# Redesigning a minibinder for a fish SRCR domain protein

The target is an SRCR domain-containing protein from Percomorphaceae: FSCRSSFLVWYLLRAVRLADGDNKCSGRVEVLRHDQWGTVCDHAWDLREADVVCLELGCGLAESALHGAAFGPGKGEIWLRHVQCSGHESSLTRCAVVLQTNSYCTHEDDAGVKCSGETPPLW

The starting binder has 71 residues: MIKIIILIIFYFYDDDFFDDFVEKEFGLTREQFKRILEWYRKELEKRKEKPDAEHVYYSLRNVMRQALLQA

Predicted structure:
């Protein structure tokens, strides 16, 4: 592949993906941590977080931030429980995570997005 | 600051505020910046929930960065 091999492969291997959606720009938000895909809790999940996800995946802006496992429940860990983004972050994984001592999430609370799929024109 | 300049251009449709400082900050020509703003406004019209000015600035800045990475 590329001469920068390991770093370029890491950047090309995204730590965020969409699963079980209607197209490549919609679905349950999943995050890769410790080599395992897990989900994001829908607590405090709004368009700020959804925009970060859509933009980082090349899917334009979010049309919807979805709650209650709208694309079905995922499996494994729930990696991000109270993620809050400002909107400037290059990836969902760089957003702040607010610690909650009494927060309870299950996969019935998995966050999803529906992106517009329209990329910015620049050329 | 750059934030105020971008918000004036966005909310008042006044790309005459674009100057060398904005070009240096984002690496965009006036025409590229105008195209991104037009696209961004169209995308926001698709939403029911409208962002506040701070959300606009940060998401628009993120859009400009992502567009350059794809160019």
């Amino acid at each position: 592949f590329s001469c920068r091999s390991s770093f370029l492969v890491w950047y090309l291997l995204r730590a965020v993906r969409l699963a079980d959606g209607d197209n490549k720009c919609s679905g349950r938000v999943e995050v890769l941590r410790h080599d395992q895909w897990g989900t994001v809790c829908d607590h405090a999940w709004d368009l700020r977080e959804a925009d970060v996800v859509c933009l980082e995946l090349g899917c334009g802006l979010a049309e919807s931030a979805l709650h209650g496992a709208a694309f079905g429940p995922g499996k494994g860990e729930i990696w991000l429980r109270h993620v809050q983004c400002s909107g400037h972050e290059s990836s969902l994984t760089r957003c702040a995570v607010v610690l909650q001592t009494n927060s309870y999430c299950t996969h019935e609370d998995d966050a999803g997005v529906k992106c517009s799929g329209e990329t910015p024109p620049l050329w | 600051m750059i934030k105020i300049i971008i918000l004036i251009i966005f909310y008042f449709y006044d790309d005459d505020f674009f100057d060398d400082f904005v070009e240096k900050e984002f690496g965009l020509t006036r025409e590229q910046f105008k195209r991104i703003l037009e696209w961004y406004r169209k995308e926001l019209e698709k939403r029911k929930e409208k962002p506040d000015a701070e959300h606009v600035y940060y998401s628009l800045r993120n859009v400009m960065r992502q567009a350059l990475l794809q160019a």

The binder meets the target with helices 3 and 4 and the loop between them. Helix 3 lies along target Leu61 and the stretch from Glu118 to Leu122, the loop faces target Leu47 and Asp51, and helix 4 runs past target Leu55 and the loop around His88. All structures and outcomes here are computed, with none measured experimentally. Each design is built on, and compared with, the current lead, initially the starting binder. Replacements are always in the binder.

## Gln32 to Ile, Tyr40 to Asp, Tyr58 to Glu

The calculation strongly disfavors this trio and finds no reliable binding mode. In the current lead, Gln32 touches target Leu122, Tyr40 covers target Leu61, and Tyr58 lies against target Gly87 and His88. Trading both aromatic rings for carboxylates probably strips away useful packing, though the three effects cannot be separated.

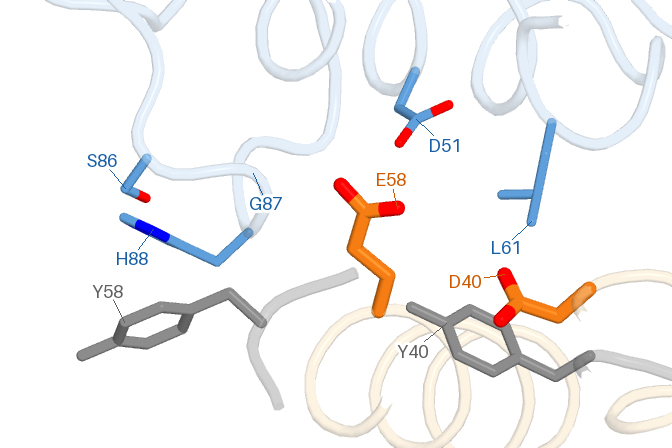
Tyr58 to Glu and Tyr40 to Asp, overlaid on the earlier pose near target Asp51, Leu61 and His88, with old side chains gray, new ones orange and target residues blue. Only one of the repeated predictions is pictured each time, with dashes for its possible hydrogen bonds; the text counts only contacts that most of the models share.

## Ile36 to Met, Arg47 to Ile, Tyr58 to Leu

The predicted effect is strongly negative, and the binder's placement becomes uncertain. Arg47 normally forms a salt bridge with target Asp51 and a hydrogen bond to the backbone of target Ala62; an isoleucine side chain can do neither. Changes at Tyr58 and at Ile36, beside target Leu122, may contribute.

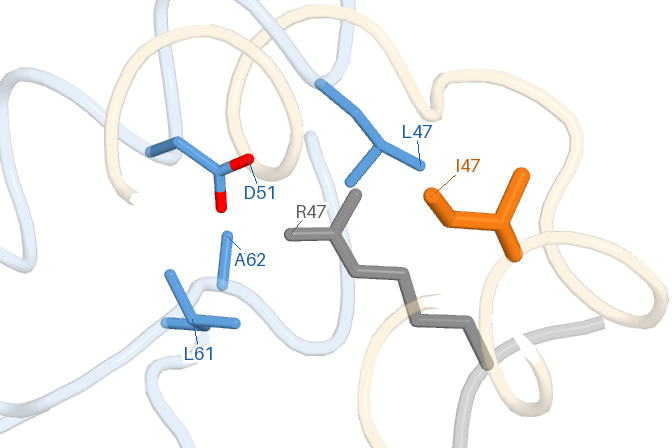
Arg47 to Ile, overlaid on the earlier pose near target Leu47, Asp51 and Ala62.

## Ile36 to Trp, Tyr58 to Lys, Ala71 to Met

This combination is computed to be highly unfavorable, with no dependable pose. Tryptophan may crowd target Leu122, while lysine lacks the flat face that Tyr58 offers the target's His88 loop. Ala71 only grazes the target to begin with.

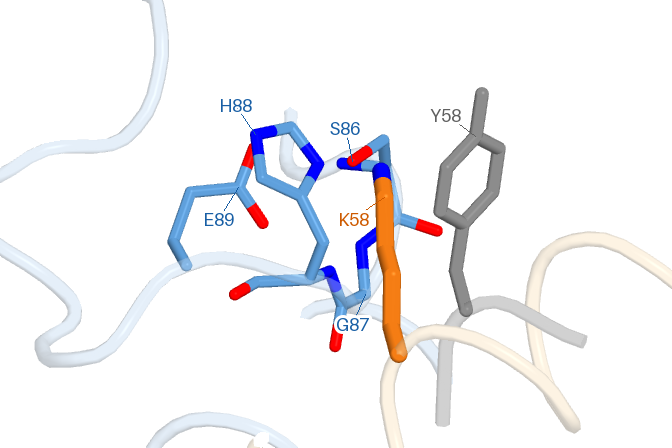
Tyr58 to Lys, overlaid on the earlier pose beside target Ser86 to Glu89.

## Gln32 to Leu, Arg47 to Lys, Asn62 to Thr

The modelled interface deteriorates. Lys47 preserves arginine's salt bridge and backbone hydrogen bond but loses contact with target Leu47. Thr62 keeps asparagine's bond to the target Gly87 backbone while giving up the bond to Glu89 and the contact with His88. Position 32 switches from target Leu122 to Trp123. New contacts with target Pro121 and Glu63 apparently do not compensate.

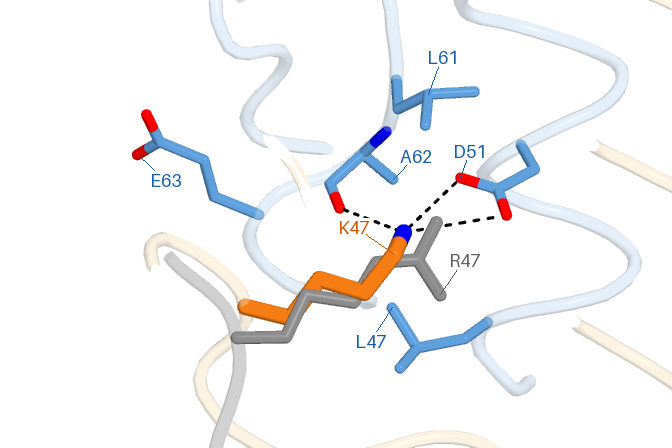
Arg47 to Lys, with target Leu47, Asp51, Ala62 and Glu63.

## Glu43 to Arg, Ala67 to Val, Leu68 to Tyr

The predicted effect is about neutral, so the current lead stays. Arg43 loses glutamate's hydrogen bond to target Ser116 but forms a salt bridge with target Glu118, as does binder Lys46. Position 67 moves from target Leu122 to Pro120, and Tyr68 finds no lasting partner. Gains and losses may cancel.

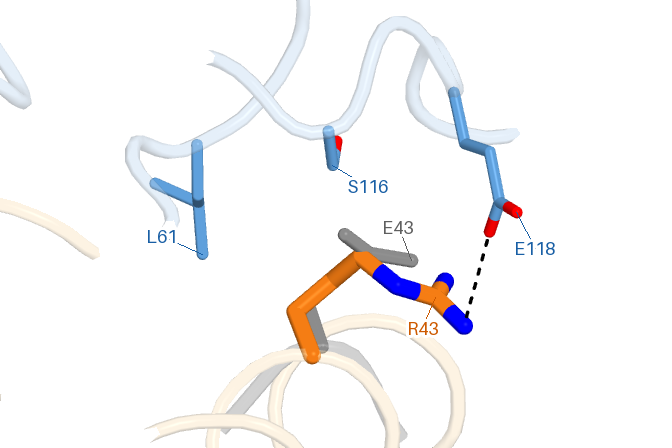
Glu43 to Arg, with target Leu61, Ser116 and Glu118.

## Lys46 to Phe, Glu49 to Ala, Ala71 to Ile

These replacements are heavily disfavored by the calculation, which cannot place the binder with confidence. Phenylalanine removes a positive charge near target Glu63 and Glu118, and alanine shortens a side chain resting against target Leu47. Still, Lys46 and Ala71 make only marginal contacts beforehand, so the size of the drop is hard to explain.

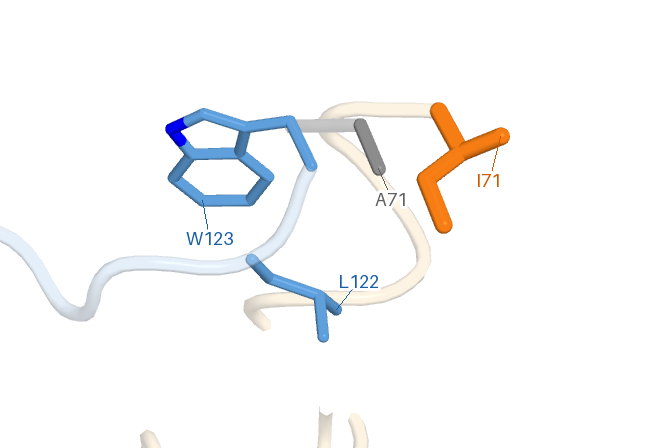
Ala71 to Ile, overlaid on the earlier pose near target Leu122 and Trp123.

## Arg35 to Ala, Val63 to Ile

The modelled interface improves, and this pair enters the current lead. Arg35 only brushes the target's tail, whereas Ala35 and neighboring Ile36 both settle against target Pro121. Ile63 retains valine's contacts with target Leu55 and Pro120 and adds a backbone hydrogen bond to target Trp123. Binder Gln66 turns from target Leu55 to Trp123, and binder Arg61 reaches target His88. The tail seems better seated, though neither replacement can be credited alone.

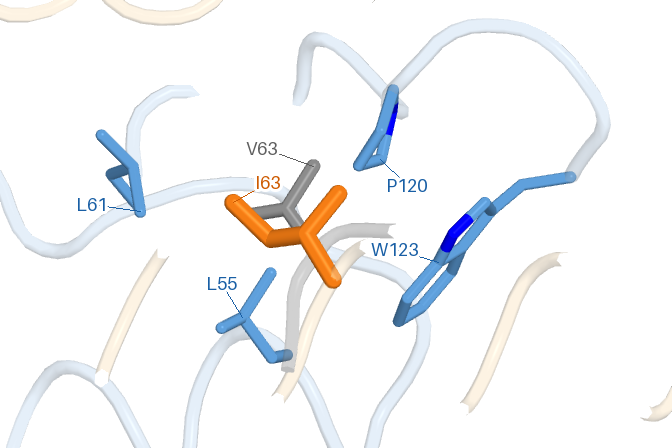
Val63 to Ile, with target Leu55, Leu61, Pro120 and Trp123.

## Gln32 to Glu, Leu44 to Arg

Here the predicted effect is negative. Glu32 still touches target Leu122, but Arg44 gives up leucine's light contact with target Leu61, and binder Glu43 also leaves that residue. Introducing charges beside these two hydrophobic side chains may be the cost.

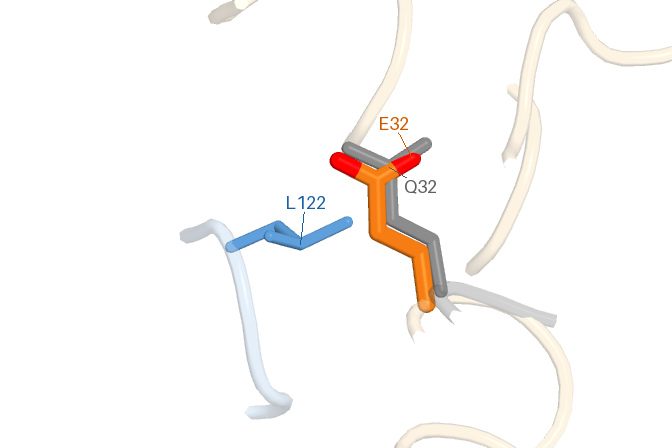
Gln32 to Glu, beside target Leu122.

## Lys46 to Leu, Arg47 to Gln, Arg61 to Ile

The calculation strongly disfavors this design and yields no trustworthy pose. Three positive charges disappear: Lys46 near target Glu118, Arg47 at target Asp51, and Arg61 against target His88. Glutamine can donate hydrogen bonds but cannot replace the Asp51 salt bridge, a plausible part of the loss.

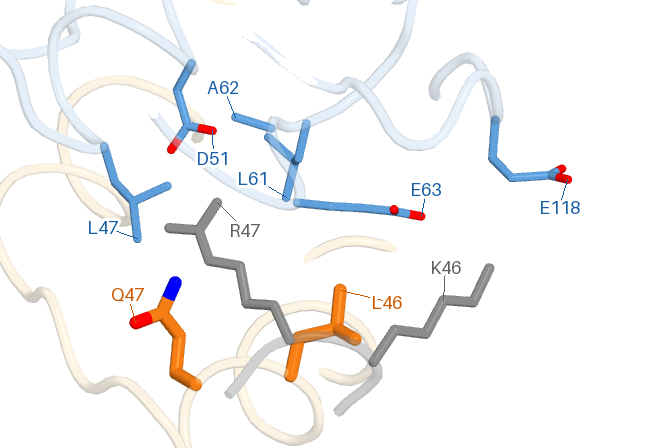
Arg47 to Gln and Lys46 to Leu, overlaid on the earlier pose near target Asp51, Glu63 and Glu118.

## Gln70 to Arg

This single replacement is computed to be favorable and joins the current lead. Gln70, late in helix 4, merely skims target Leu122 and Trp123, whereas Arg70 lies against Trp123. Arginine's long chain and flat, charged end suit an indole ring, which probably accounts for the gain.

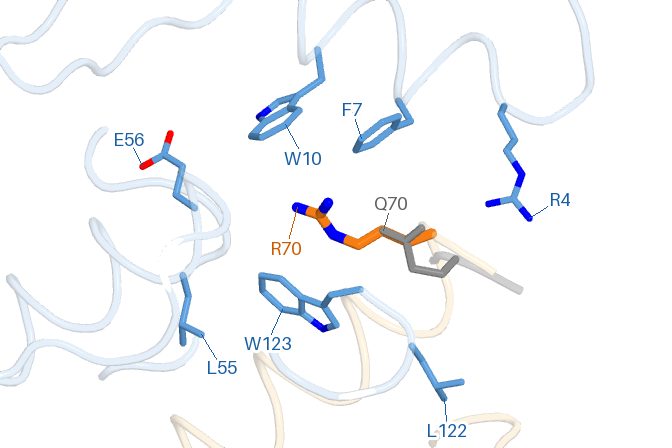
Gln70 to Arg, with target residues including Glu56, Leu122 and Trp123.

## Asn62 to Ser

The modelled interface deteriorates with this change alone. Ser62 still touches target His88, but asparagine's hydrogen bonds to the backbone of target Gly87 and Glu89 vanish. Like threonine earlier, serine seems too short to bridge the loop as the amide does.

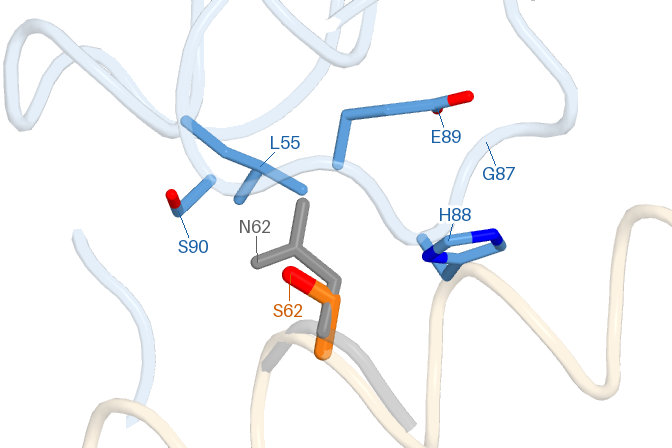
Asn62 to Ser, with target Leu55 and Gly87 to Ser90.

## Tyr58 to Leu, Arg70 to Val

The pair is strongly disfavored by the calculation. Tyr58 spans target Ser86, Gly87 and His88, while leucine reaches only His88. Binder Arg61 also loses His88, and Asn62 loses its bond to Gly87, suggesting that the tyrosine helps seat its neighbors. Val70 still meets target Trp123, but the missing arginine may share the blame.

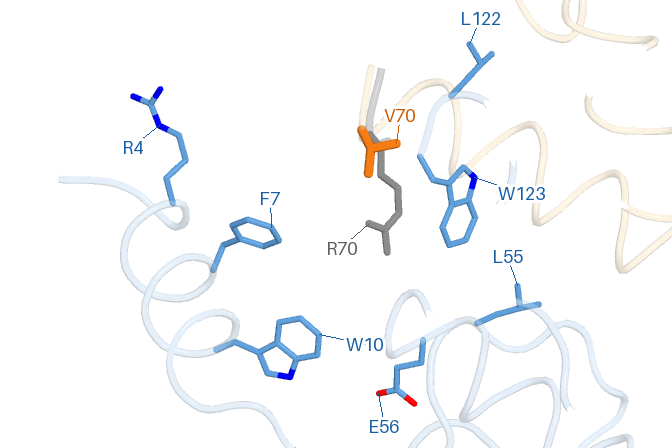
Arg70 to Val, with target residues including Glu56, Leu122 and Trp123.

## Gln32 to Tyr, Ile63 to Leu

A large negative effect is predicted. Tyr32 adds packing and a hydrogen bond at target Pro121, but Leu63 loses target Pro120 and the backbone bond to Trp123, although it touches Leu55 and Trp123. Binder Ile36 and Ala67 lose target Pro121 and Leu122, respectively. Either the larger ring or leucine's different branching could be unseating the tail.

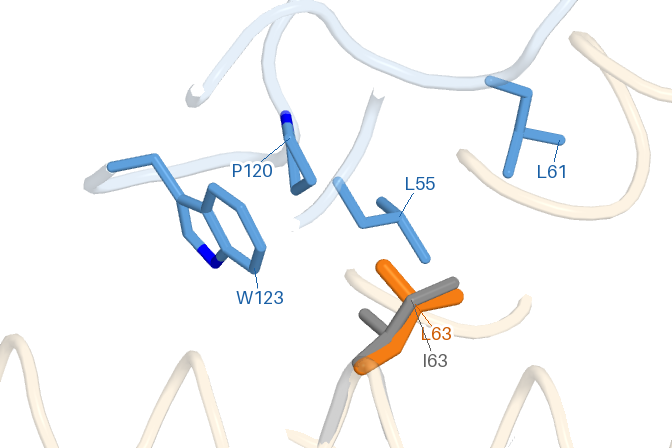
Ile63 to Leu, with target Leu55, Leu61, Pro120 and Trp123.

## Gln32 to Trp

Tryptophan here is computed to be unfavorable. It touches target Leu122 just as glutamine does, so the extra bulk brings no new partner. The contacts do not explain the decline.

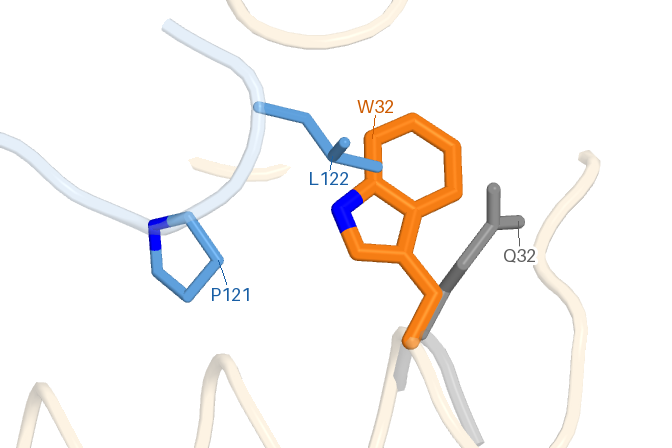
Gln32 to Trp, beside target Pro121 and Leu122.

## Tyr40 to Leu

The calculation disfavors leucine at this helix 3 position. It only grazes target Leu61, which tyrosine covers, and binder Glu43 loses Leu61 too. Gains elsewhere, including a salt bridge from binder Glu54 to target Arg48, do not make up the difference. The ring's reach appears to matter more than hydrophobicity alone.

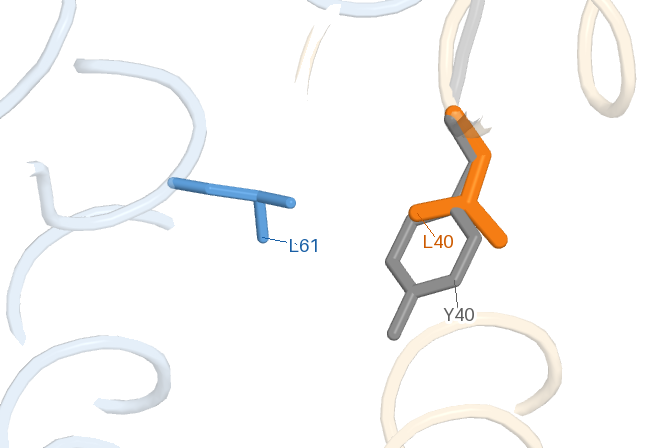
Tyr40 to Leu, beside target Leu61.

## Ser59 to Arg, Arg61 to Leu, Arg70 to Gln

The modelled interface deteriorates sharply. Arg59 turns serine's faint contacts into a salt bridge with target Asp51 and a hydrogen bond to the target Gly87 backbone, but the pose shifts. Leu61 and Gln70 of the binder lose target His88 and Trp123, respectively, and binder Trp39 loses target Pro121 and its bond to Thr119. Binder Glu43 ends up near the like-charged target Glu118. The new polar contacts seem a poor exchange for the grip on the tail.

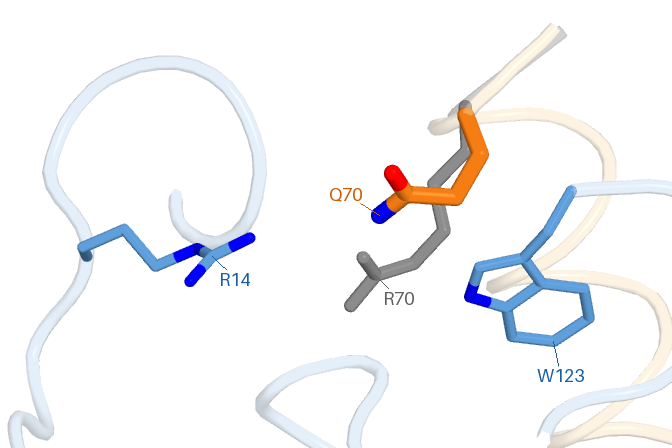
Arg70 to Gln near target Arg14 and Trp123, with the old binder overlaid on the new pose.

## Glu43 to Gln, Ser59 to Thr, Ile63 to Val

The predicted effect is positive, and all three enter the current lead. Gln43 keeps the hydrogen bond to target Ser116 and adds bonds to target Glu118 and the Leu61 backbone, while binder Lys46 forms a salt bridge with Glu118. A neutral amide should suit this acidic neighborhood better than glutamate. Thr59 gains contact with target Leu61, and Val63, the original residue, keeps isoleucine's contacts. No design isolates their contributions.

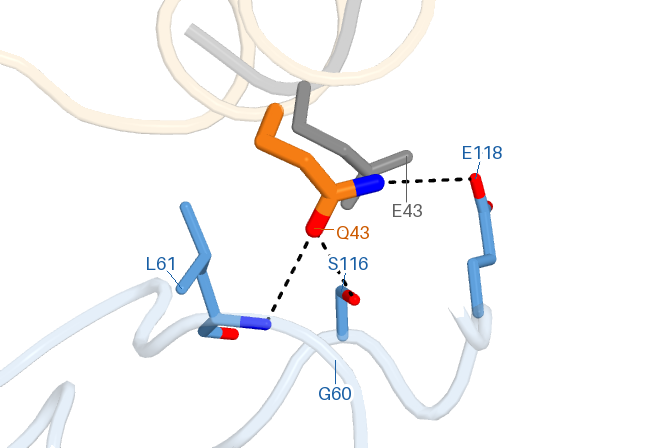
Glu43 to Gln, with target Gly60, Leu61, Ser116 and Glu118.

## The final design

The best design carries Arg35 to Ala, Glu43 to Gln, Ser59 to Thr and Gln70 to Arg: MIKIIILIIFYFYDDDFFDDFVEKEFGLTREQFKAILEWYRKQLEKRKEKPDAEHVYYTLRNVMRQALLRA

The calculation strongly favors it over the starting binder and models its interface with confidence.

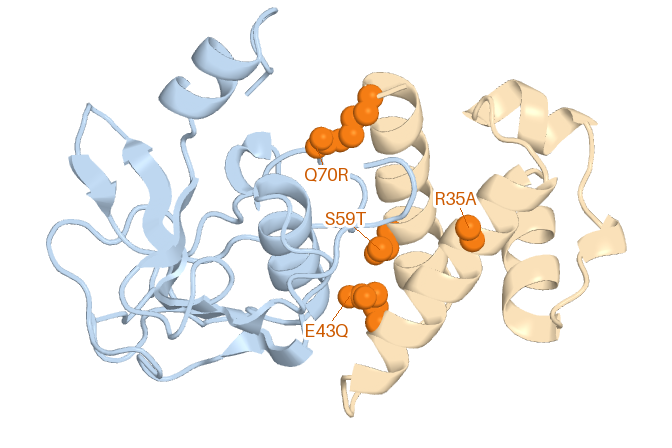
The final complex, with the target pale blue, the binder pale orange and side chains differing from the start as orange spheres.

## What this target wants

The predictions favor close packing around target Leu61 and the tail from Pro120 to Trp123. Binder Trp39 sits centrally, although it is never varied, supported by an aromatic Tyr40, compact Ala35, Ile36, Thr59 and a beta-branched valine or isoleucine at 63. Arg70 covers the target's terminal tryptophan.

At the polar positions, the predictions favor an amide at binder 62 for the backbone of target Gly87 and Glu89, with Tyr58 alongside. Arg47 serves target Asp51 and Ala62, while Gln43 and Lys46 complement target Glu118. The evidence for positions 40, 62 and 70 comes from single replacements; the rest is inferred from combinations and contacts.

The calculations argue against shortening Asn62, replacing either interface tyrosine, removing the positive charge at 47, or adding an aromatic ring at 32. They also caution against gaining a salt bridge at the expense of packing against the target's tail.